# Antibody designs against an SCP domain-containing protein from Eubacteriales

Target sequence: MAAGEKQMLDLVNQERIKAGLPAFKVDSRLVNLARQKSQDMYQNNYFSHTSPTYGSAYDMEKKAGISARVMGAENIAKSATVTRAHGLLMNSAGHRANILDSRHDTIGIGIVSTPGGVYVTQLFLGN

Starting Fv, with heavy (HC) and light (LC) chains each numbered sequentially: VH: EVQLVQSGAEVKKPGSSVKVSCKASGGSFRNSEISWVRQAPGQGLEWMGGIAIIYDITNYAQKFQGRVTITADESTSTAYMELSSLRSEDTAVYYCARLSVDYGIPLWSWGQGTLVTVSS VL: NFMLTQPHSVSESPGKTVTISCTRSSGSIGSDLLYWYQQRPGSAPTTVIYRDNERPSGVPDRFSGSIDSSSNSASLTISGLKTEDEADYYCQSFDFSTLSDVFGGGTKLTVL

Predicted starting complex, target first:
């Protein structure tokens, strides 16, 4: 796991522990999809939950053969740093809800570093 | 190429409000974070609050909570800071600063400043 | 929020080197990127260092930034001082827990 992805995972899990939730497990398939999404947003200059190429997070997960009781939840961010992105995610009601959802037990974080900052994707599952 | 142009100087009476505008050009306004920073005469820079436009998240320094409102209008690429219940100690130069993360260099670009004088 | 502490003033002669410190009170100086701004009298601040140690286009290479984890501080170093460097200098970082931009108190550089 890349240093920025590990940094963000630690921050996210600190929030979960503070909220009385178990730390997320990491799924390497979600990490690969999250990296793919972040690279797609950077390379194709867009910022949206819907990829022009890959569709939604749910579409990407289904195409990758992922099946879970709860799936398709996605957070995206871009900012100058991982820590700035994390702060913004935790202060957005929808993004915060995905991180603190008791139905979610598994995460994949994919970060693309650019000269201008970072593109972040977080994908969540509940098994 | 990234430019921020602020509204002109204002003279205000105590108890009134002021709304300063900050028009951005260059880069993507939507992908910007805008900070508002003021500087009283002979004093340092004091952060008032900011907005992360794409997320529609505002945050304020505790000192200004309840008196400051920060907004952005994507259609005009303009951010606003409104400070209410003005007092003489609010006399300062008010700056907007923009952090854009689309491309290039993630550095703050500063507006020219807006002098707000609060006098009776 | 954490605080960033700078010396109130520094002075040095033309041609010499000066270092302005910026010490973080709690949490690691490395938790987010560090910026340095120059402000001449009557003017808006301008960025001279971003990302701890990088210079925007047009900033001379005699300006440099560094991070010292052991003292939990950042430094702005200006070599080959010129009278035009006389200004106020501010460091700034970000507190992600409060979404606050935190500024140092500023340092007045006098070039004698």
């Amino acid at each position: 796991m890349a240093a920025g992805e590990k940094q963000m995972l630690d921050l996210v899990n600190q929030e979960r522990i503070k909220a009385g939730l178990p730390a997320f497990k990491v799924d390497s398939r979600l990490v690969n999809l999250a990296r793919q999404k972040s690279q797609d947003m950077y390379q194709n200059n867009y910022f949206s939950h819907t990829s022009p190429t890959y569709g939604s997070a749910y579409d990407m997960e289904k195409k990758a053969g992922i099946s879970a009781r709860v799936m398709g939840a996605e957070n995206i961010a871009k900012s100058a740093t991982v820590t700035r992105a994390h702060g913004l995610l935790m202060n957005s009601a929808g993004h915060r809800a995905n991180i603190l959802d008791s139905r979610h037990d598994t995460i994949g974080i994919g970060i693309v570093s650019t000269p201008g900052g970072v593109y972040v994707t977080q994908l969540f599952l509940g098994n | 190429e990234v430019q921020l142009v602020q509204s002109g100087a204002e003279v205000k009476k105590p108890g009134s409000s002021v709304k300063v505008s900050c028009k951005a050009s260059g880069g993507s306004f939507r992908n910007s974070e805008i900070s508002w920073v003021r500087q009283a005469p002979g004093q340092g820079l004091e952060w008032m609050g900011g907005i992360a436009i794409i997320y529609d998240i505002t945050n304020y320094a505790q000192k200004f909570q309840g008196r400051v409102t920060i907004t952005a209008d994507e259609s005009t690429s303009t951010a606003y800071m409104e400070l209410s219940s003005l007092r003489s100690e609010d006399t300062a130069v008010y700056y907007c600063a923009r952090l854009s993360v689309d491309y290039g260099i993630p550095l703050w670009s500063w507006g020219q400043g807006t002098l707000v004088t609060v006098s009776s | 929020n954490f605080m960033l502490t700078q010396p109130h003033s520094v002075s040095e002669s033309p041609g010499k080197t000066v270092t302005i410190s910026c010490t973080r009170s709690s949490g690691s100086i490395g938790s987010d990127l560090l910026y340095w701004y120059q402000q001449r009298p009557g003017s808006a601040p301008t960025t001279v260092i971003y990302r701890d140690n990088e210079r925007p286009s047009g900033v001379p290479d005699r300006f440099s930034g560094s991070i010292d984890s052991s003292s939990n501080s950042a430094s702005l170093t200006i070599s080959g001082l010129k009278t035009e460097d006389e200004a106020d200098y501010y460091c700034q970082s970000f507190d992600f827990s409060t979404l606050s931009d935190v500024f140092g108190g500023g340092t007045k550089l006098t070039v004698l």

All structures and binding outcomes here were predicted by computation, not measured.

## HC Val101Asn

HC Val101, in CDR-H3, rested against target Ser79 and Ala80. With asparagine there, predicted affinity fell. The antibody adopted a different pose, with the new residue against target Leu11 and Thr83. A polar amide may have suited the original patch less well than valine.

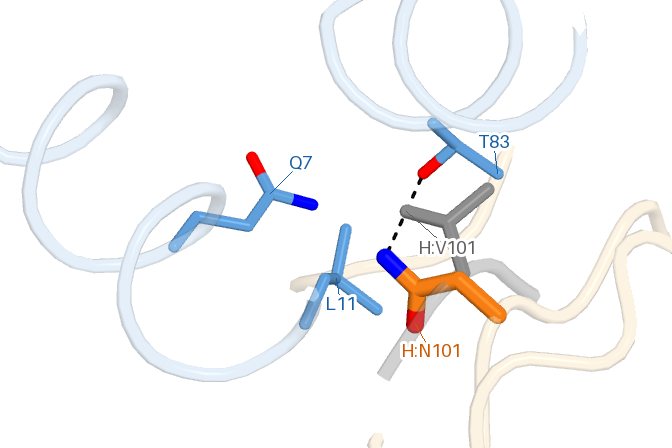
HC Val101Asn near target Gln7, Leu11 and Thr83, with the old binder overlaid on the new pose (old side chain gray, new orange, target blue). Dashes in these pictures mark polar contacts in a single prediction; some don't hold up in repeat predictions, and the text doesn't count them.

## HC Ile57Met, HC Gly104Pro and LC Asp101Leu

In the starting sequence, HC Ile57 contacted target Leu88 and Ser92, HC Gly104 grazed target Pro115 and Gly116, and LC Asp101 formed a salt bridge with target Arg84. Computed binding went down sharply. No reliable pose emerged; losing the charge pair was a plausible cause, though not isolated here.

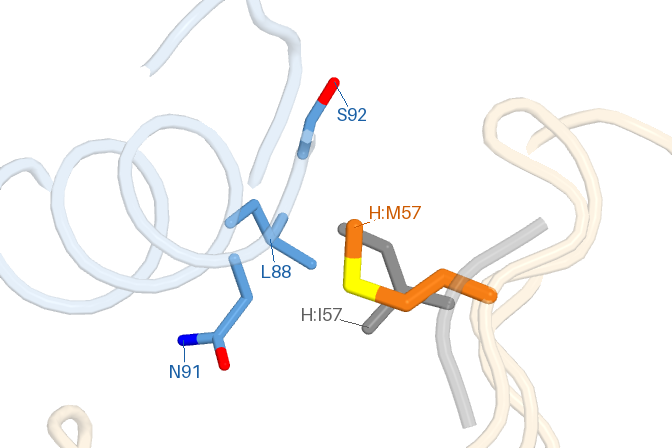
HC Ile57Met with target Leu88, Asn91 and Ser92.

## HC Asn31Asp, HC Gly104Asp and LC Phe96Tyr

HC Asn31 hydrogen-bonded to target Lys78, HC Gly104 skimmed target Pro115 and Gly116, and LC Phe96 lay against target Leu11, Thr83 and His86. Together, these changes were predicted to improve binding, and the design became the parent sequence.

HC Asp31 formed a salt bridge with target Lys78, while the other two kept their contacts. HC Tyr103 gained a backbone hydrogen bond to target Gly116. Charge pairing may have helped, but no change was tested alone.

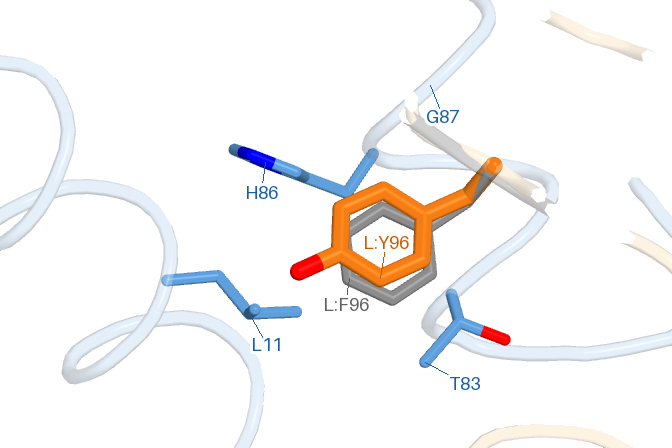
LC Phe96Tyr with target Leu11, Thr83, His86 and Gly87.

## HC Tyr103Pro

HC Tyr103 met target Gly116 through a backbone-to-backbone hydrogen bond. Proline left predicted affinity essentially unchanged and was not retained. The bond survived, suggesting that it did not need the aromatic ring, and added packing against target Tyr42 brought no evident benefit.

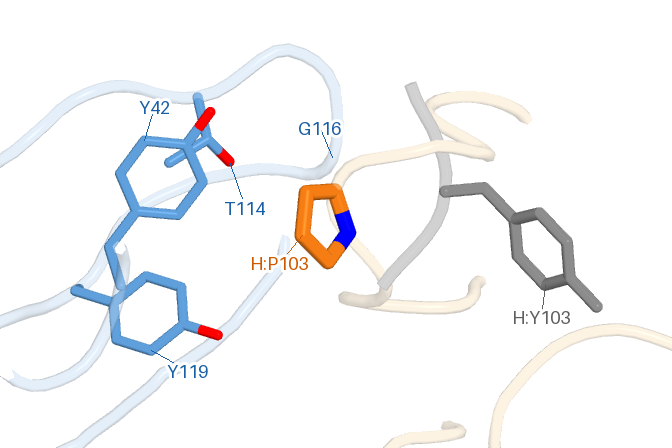
HC Tyr103Pro near target Tyr42, Thr114, Gly116 and Tyr119, with the old binder overlaid on the new pose.

## LC Leu33Val

LC Leu33, in CDR-L1, leaned on target Thr81. The modelled interface improved with valine, which entered the parent sequence. It still touched that threonine, while HC Val101 regained contact with target Ala80 and HC Tyr103 lost its backbone bond. The shorter side chain perhaps let neighboring loops settle differently.

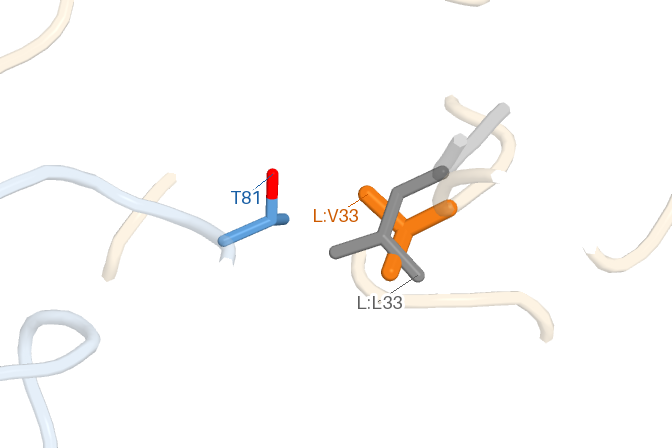
LC Leu33Val with target Thr81.

## HC Ala52Ile, HC Pro106Glu and LC Asp101Leu

HC Ala52 scarcely reached target Leu88, HC Pro106 sat against target Gly116, and LC Asp101 paired with target Arg84. This combination was predicted to destabilize the complex severely, and the antibody could not be placed with confidence. Removal of the LC carboxylate was again a suspect.

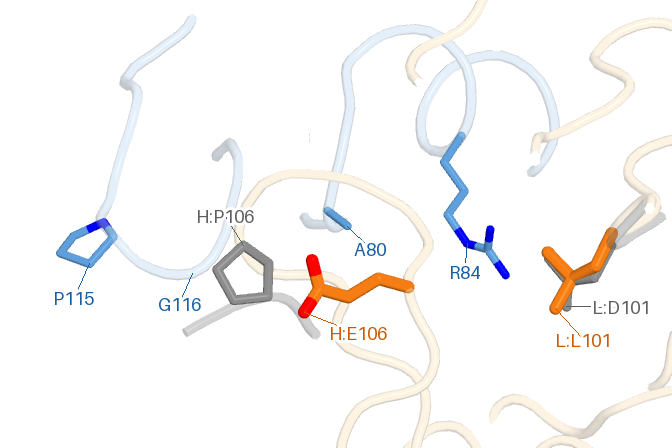
HC Pro106Glu and LC Asp101Leu, overlaid on the parent's pose, with target Ala80, Arg84, Pro115 and Gly116.

## HC Leu99Phe, HC Asp104Pro and LC Tyr96Asp

HC Leu99 contacted target Ala80 and Arg84, HC Asp104 brushed target Pro115 and Gly116, and LC Tyr96 covered target Leu11, Thr83 and His86. Predicted affinity fell steeply.

HC Phe99 touched target Ser79, Ala80 and Gly116 but not Arg84, HC Pro104 made no lasting contact, and LC Asp96 retained only target Thr83. Losing aromatic cover over the target helices probably contributed, alongside disturbed CDR-H3 packing.

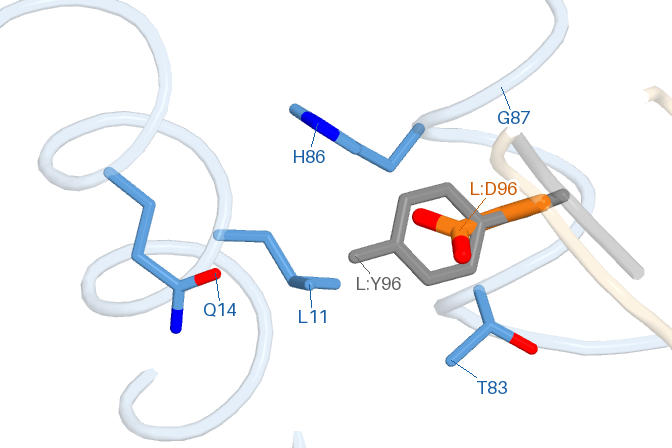
LC Tyr96Asp with target Leu11, Gln14, Thr83, His86 and Gly87.

## HC Tyr55Lys

HC Tyr55, in CDR-H2, lay against target Ala77 and Leu88 and hydrogen-bonded to the backbone of target Lys78. This single change sent computed binding far down. Lysine touched target Phe47 but reproduced none of those interactions, probably because a flexible, charged chain could not replace a flat ring bearing a hydroxyl.

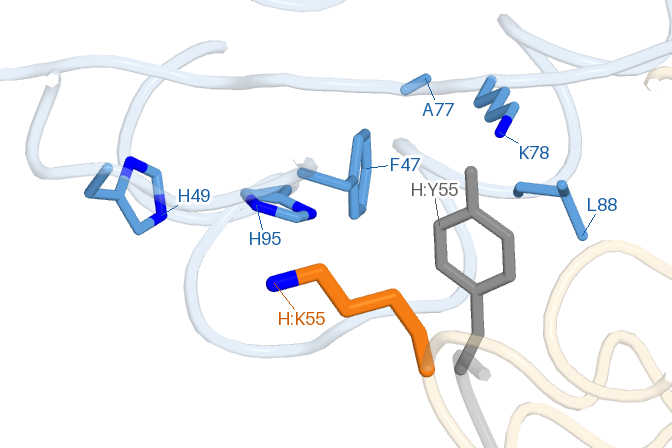
HC Tyr55Lys with target Phe47, Ala77, Lys78 and Leu88.

## HC Ile57Lys

Nearby, HC Ile57 touched target Leu88, Asn91 and Ser92. Lysine was predicted to impair binding. It kept the leucine and asparagine contacts but lost the serine, and LC Asp32 lost its hydrogen bond to target Thr83. A branched hydrophobic residue seemed the better fit.

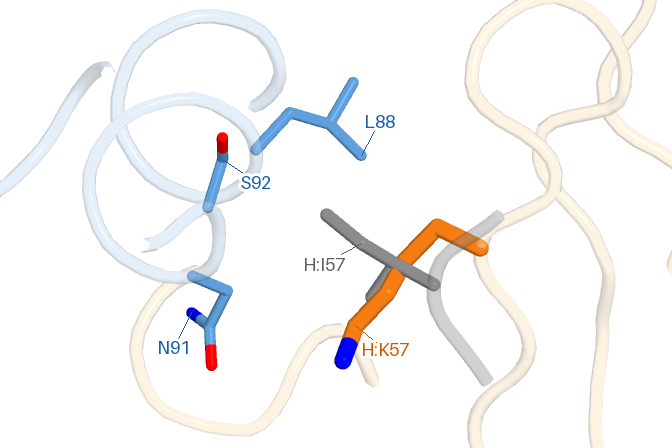
HC Ile57Lys with target Leu88, Asn91 and Ser92.

## LC Asp101Gln

LC Asp101, in CDR-L3, held its salt bridge to target Arg84. With glutamine, predicted affinity fell dramatically, and no dependable pose remained. Even a polar replacement did not suffice, which suggested a need for the negative charge and agreed with both designs carrying leucine here.

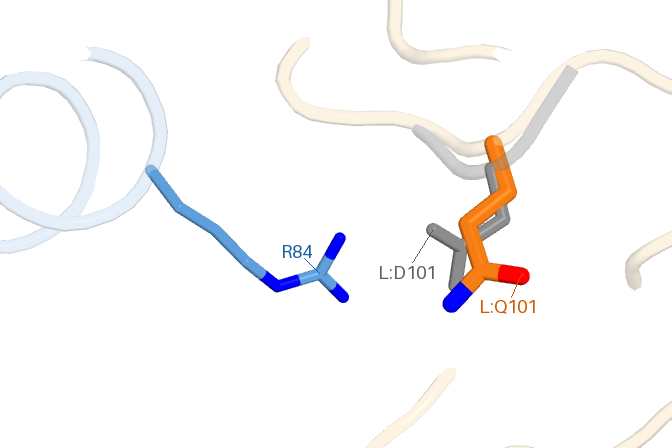
LC Asp101Gln, overlaid on the parent's pose, with target Arg84.

## HC Pro106Leu

HC Pro106 nestled against target Gly116. Computed binding went down after the change. Leucine only grazed target Pro115 and Gly116, and new contacts elsewhere did not compensate. Proline's rigid ring may have held CDR-H3 close to this target loop.

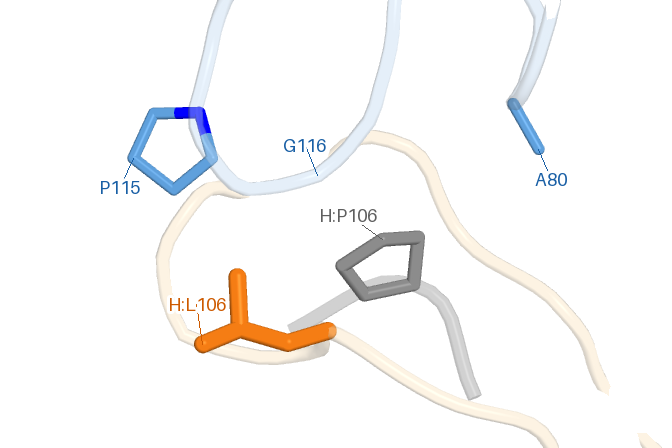
HC Pro106Leu with target Ala80, Pro115 and Gly116.

## HC Tyr103Phe

In the current parent sequence, HC Tyr103 made only glancing contact with target Asn45. Predicted affinity rose on removing its hydroxyl, and the change was carried forward.

HC Phe103 merely brushed target Pro115 and Gly116. HC Val101 exchanged target Ala80 for Gly117 and Tyr119, while HC Asp102 lost its salt bridge to target Lys78. The benefit was possibly indirect, through repacking of CDR-H3.

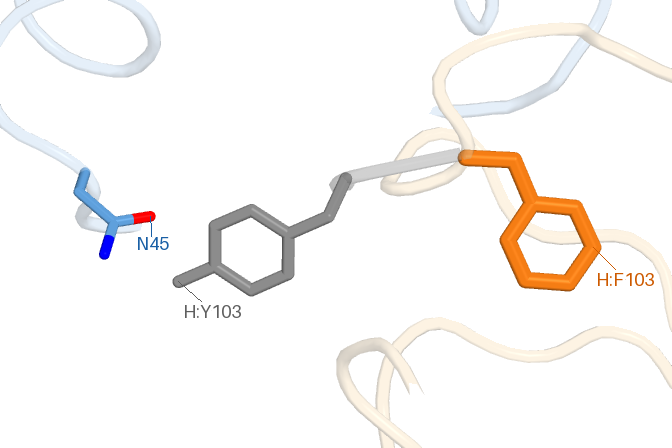
HC Tyr103Phe with target Asn45.

## HC Leu99Glu, HC Phe103Pro and LC Leu34Val

HC Leu99 adjoined target Ala80 and Arg84, HC Phe103 skimmed target Pro115 and Gly116, and LC Leu34 had no persistent target contact. The modelled interface deteriorated greatly.

HC Glu99 nevertheless added a salt bridge to target Arg84, and HC Pro103 gained packing and a backbone bond to target Gly116. However, HC Trp108 lost contact with target Arg84, as did HC Val101 with target Gly117 and Tyr119. These losses, or the cost of burying another carboxylate, may have outweighed the gains.

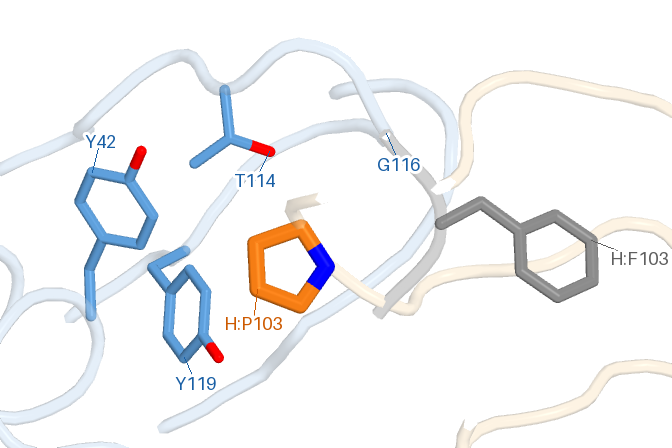
HC Phe103Pro near target Tyr42, Thr114, Gly116 and Tyr119, with the old binder overlaid on the new pose.

## HC Leu99Trp, HC Pro106Ile and LC Phe94Gln

HC Leu99 and LC Phe94 both pressed against target Arg84, the former also touching target Ala80, while HC Pro106 met target Gly116. The changes were predicted to impair binding severely. HC Ile106 and LC Gln94 kept their predecessors' partners, but HC Trp99 found no stable contact and HC Trp108 left the arginine. Tryptophan may have been too bulky at HC position 99, although its effect was not isolated.

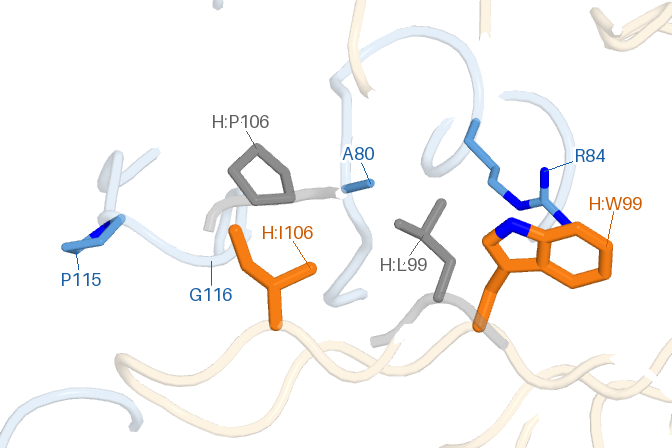
HC Leu99Trp and HC Pro106Ile with target Ala80, Arg84, Pro115 and Gly116.

## The final design and what the predictions favored

The best design combined HC Asn31Asp, Tyr103Phe and Gly104Asp with LC Leu33Val and Phe96Tyr. Its predicted binding was far better than that of the starting antibody.

Final sequence: VH: EVQLVQSGAEVKKPGSSVKVSCKASGGSFRDSEISWVRQAPGQGLEWMGGIAIIYDITNYAQKFQGRVTITADESTSTAYMELSSLRSEDTAVYYCARLSVDFDIPLWSWGQGTLVTVSS VL: NFMLTQPHSVSESPGKTVTISCTRSSGSIGSDVLYWYQQRPGSAPTTVIYRDNERPSGVPDRFSGSIDSSSNSASLTISGLKTEDEADYYCQSFDYSTLSDVFGGGTKLTVL

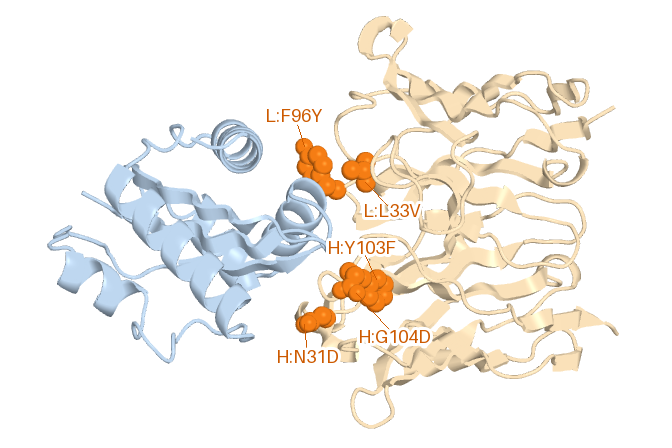
The final complex, with the target pale blue, the binder pale orange and side chains differing from the start as orange spheres.

The predictions favored surrounding target Arg84 with acidic partners, LC Asp101 and HC Glu33, and with hydrophobic packing from HC Leu99, HC Trp108 and LC Phe94. Around target Leu88, they preferred aromatic HC Tyr55 and branched HC Ile57. Compact nonpolar residues suited the target loops: HC Val101 near Ser79, HC Pro106 at Gly116 and LC Val33 at Thr81. Phenylalanine was preferred to tyrosine at HC position 103. An acid at HC position 31 facing target Lys78, and an aromatic ring at LC position 96, had support only from combined changes.

The predictions argued against neutralizing LC Asp101, placing lysine at HC positions 55 or 57, and using asparagine at HC position 101 or leucine at HC position 106. Less certainly, they also disfavored bulky or charged replacements for HC Leu99.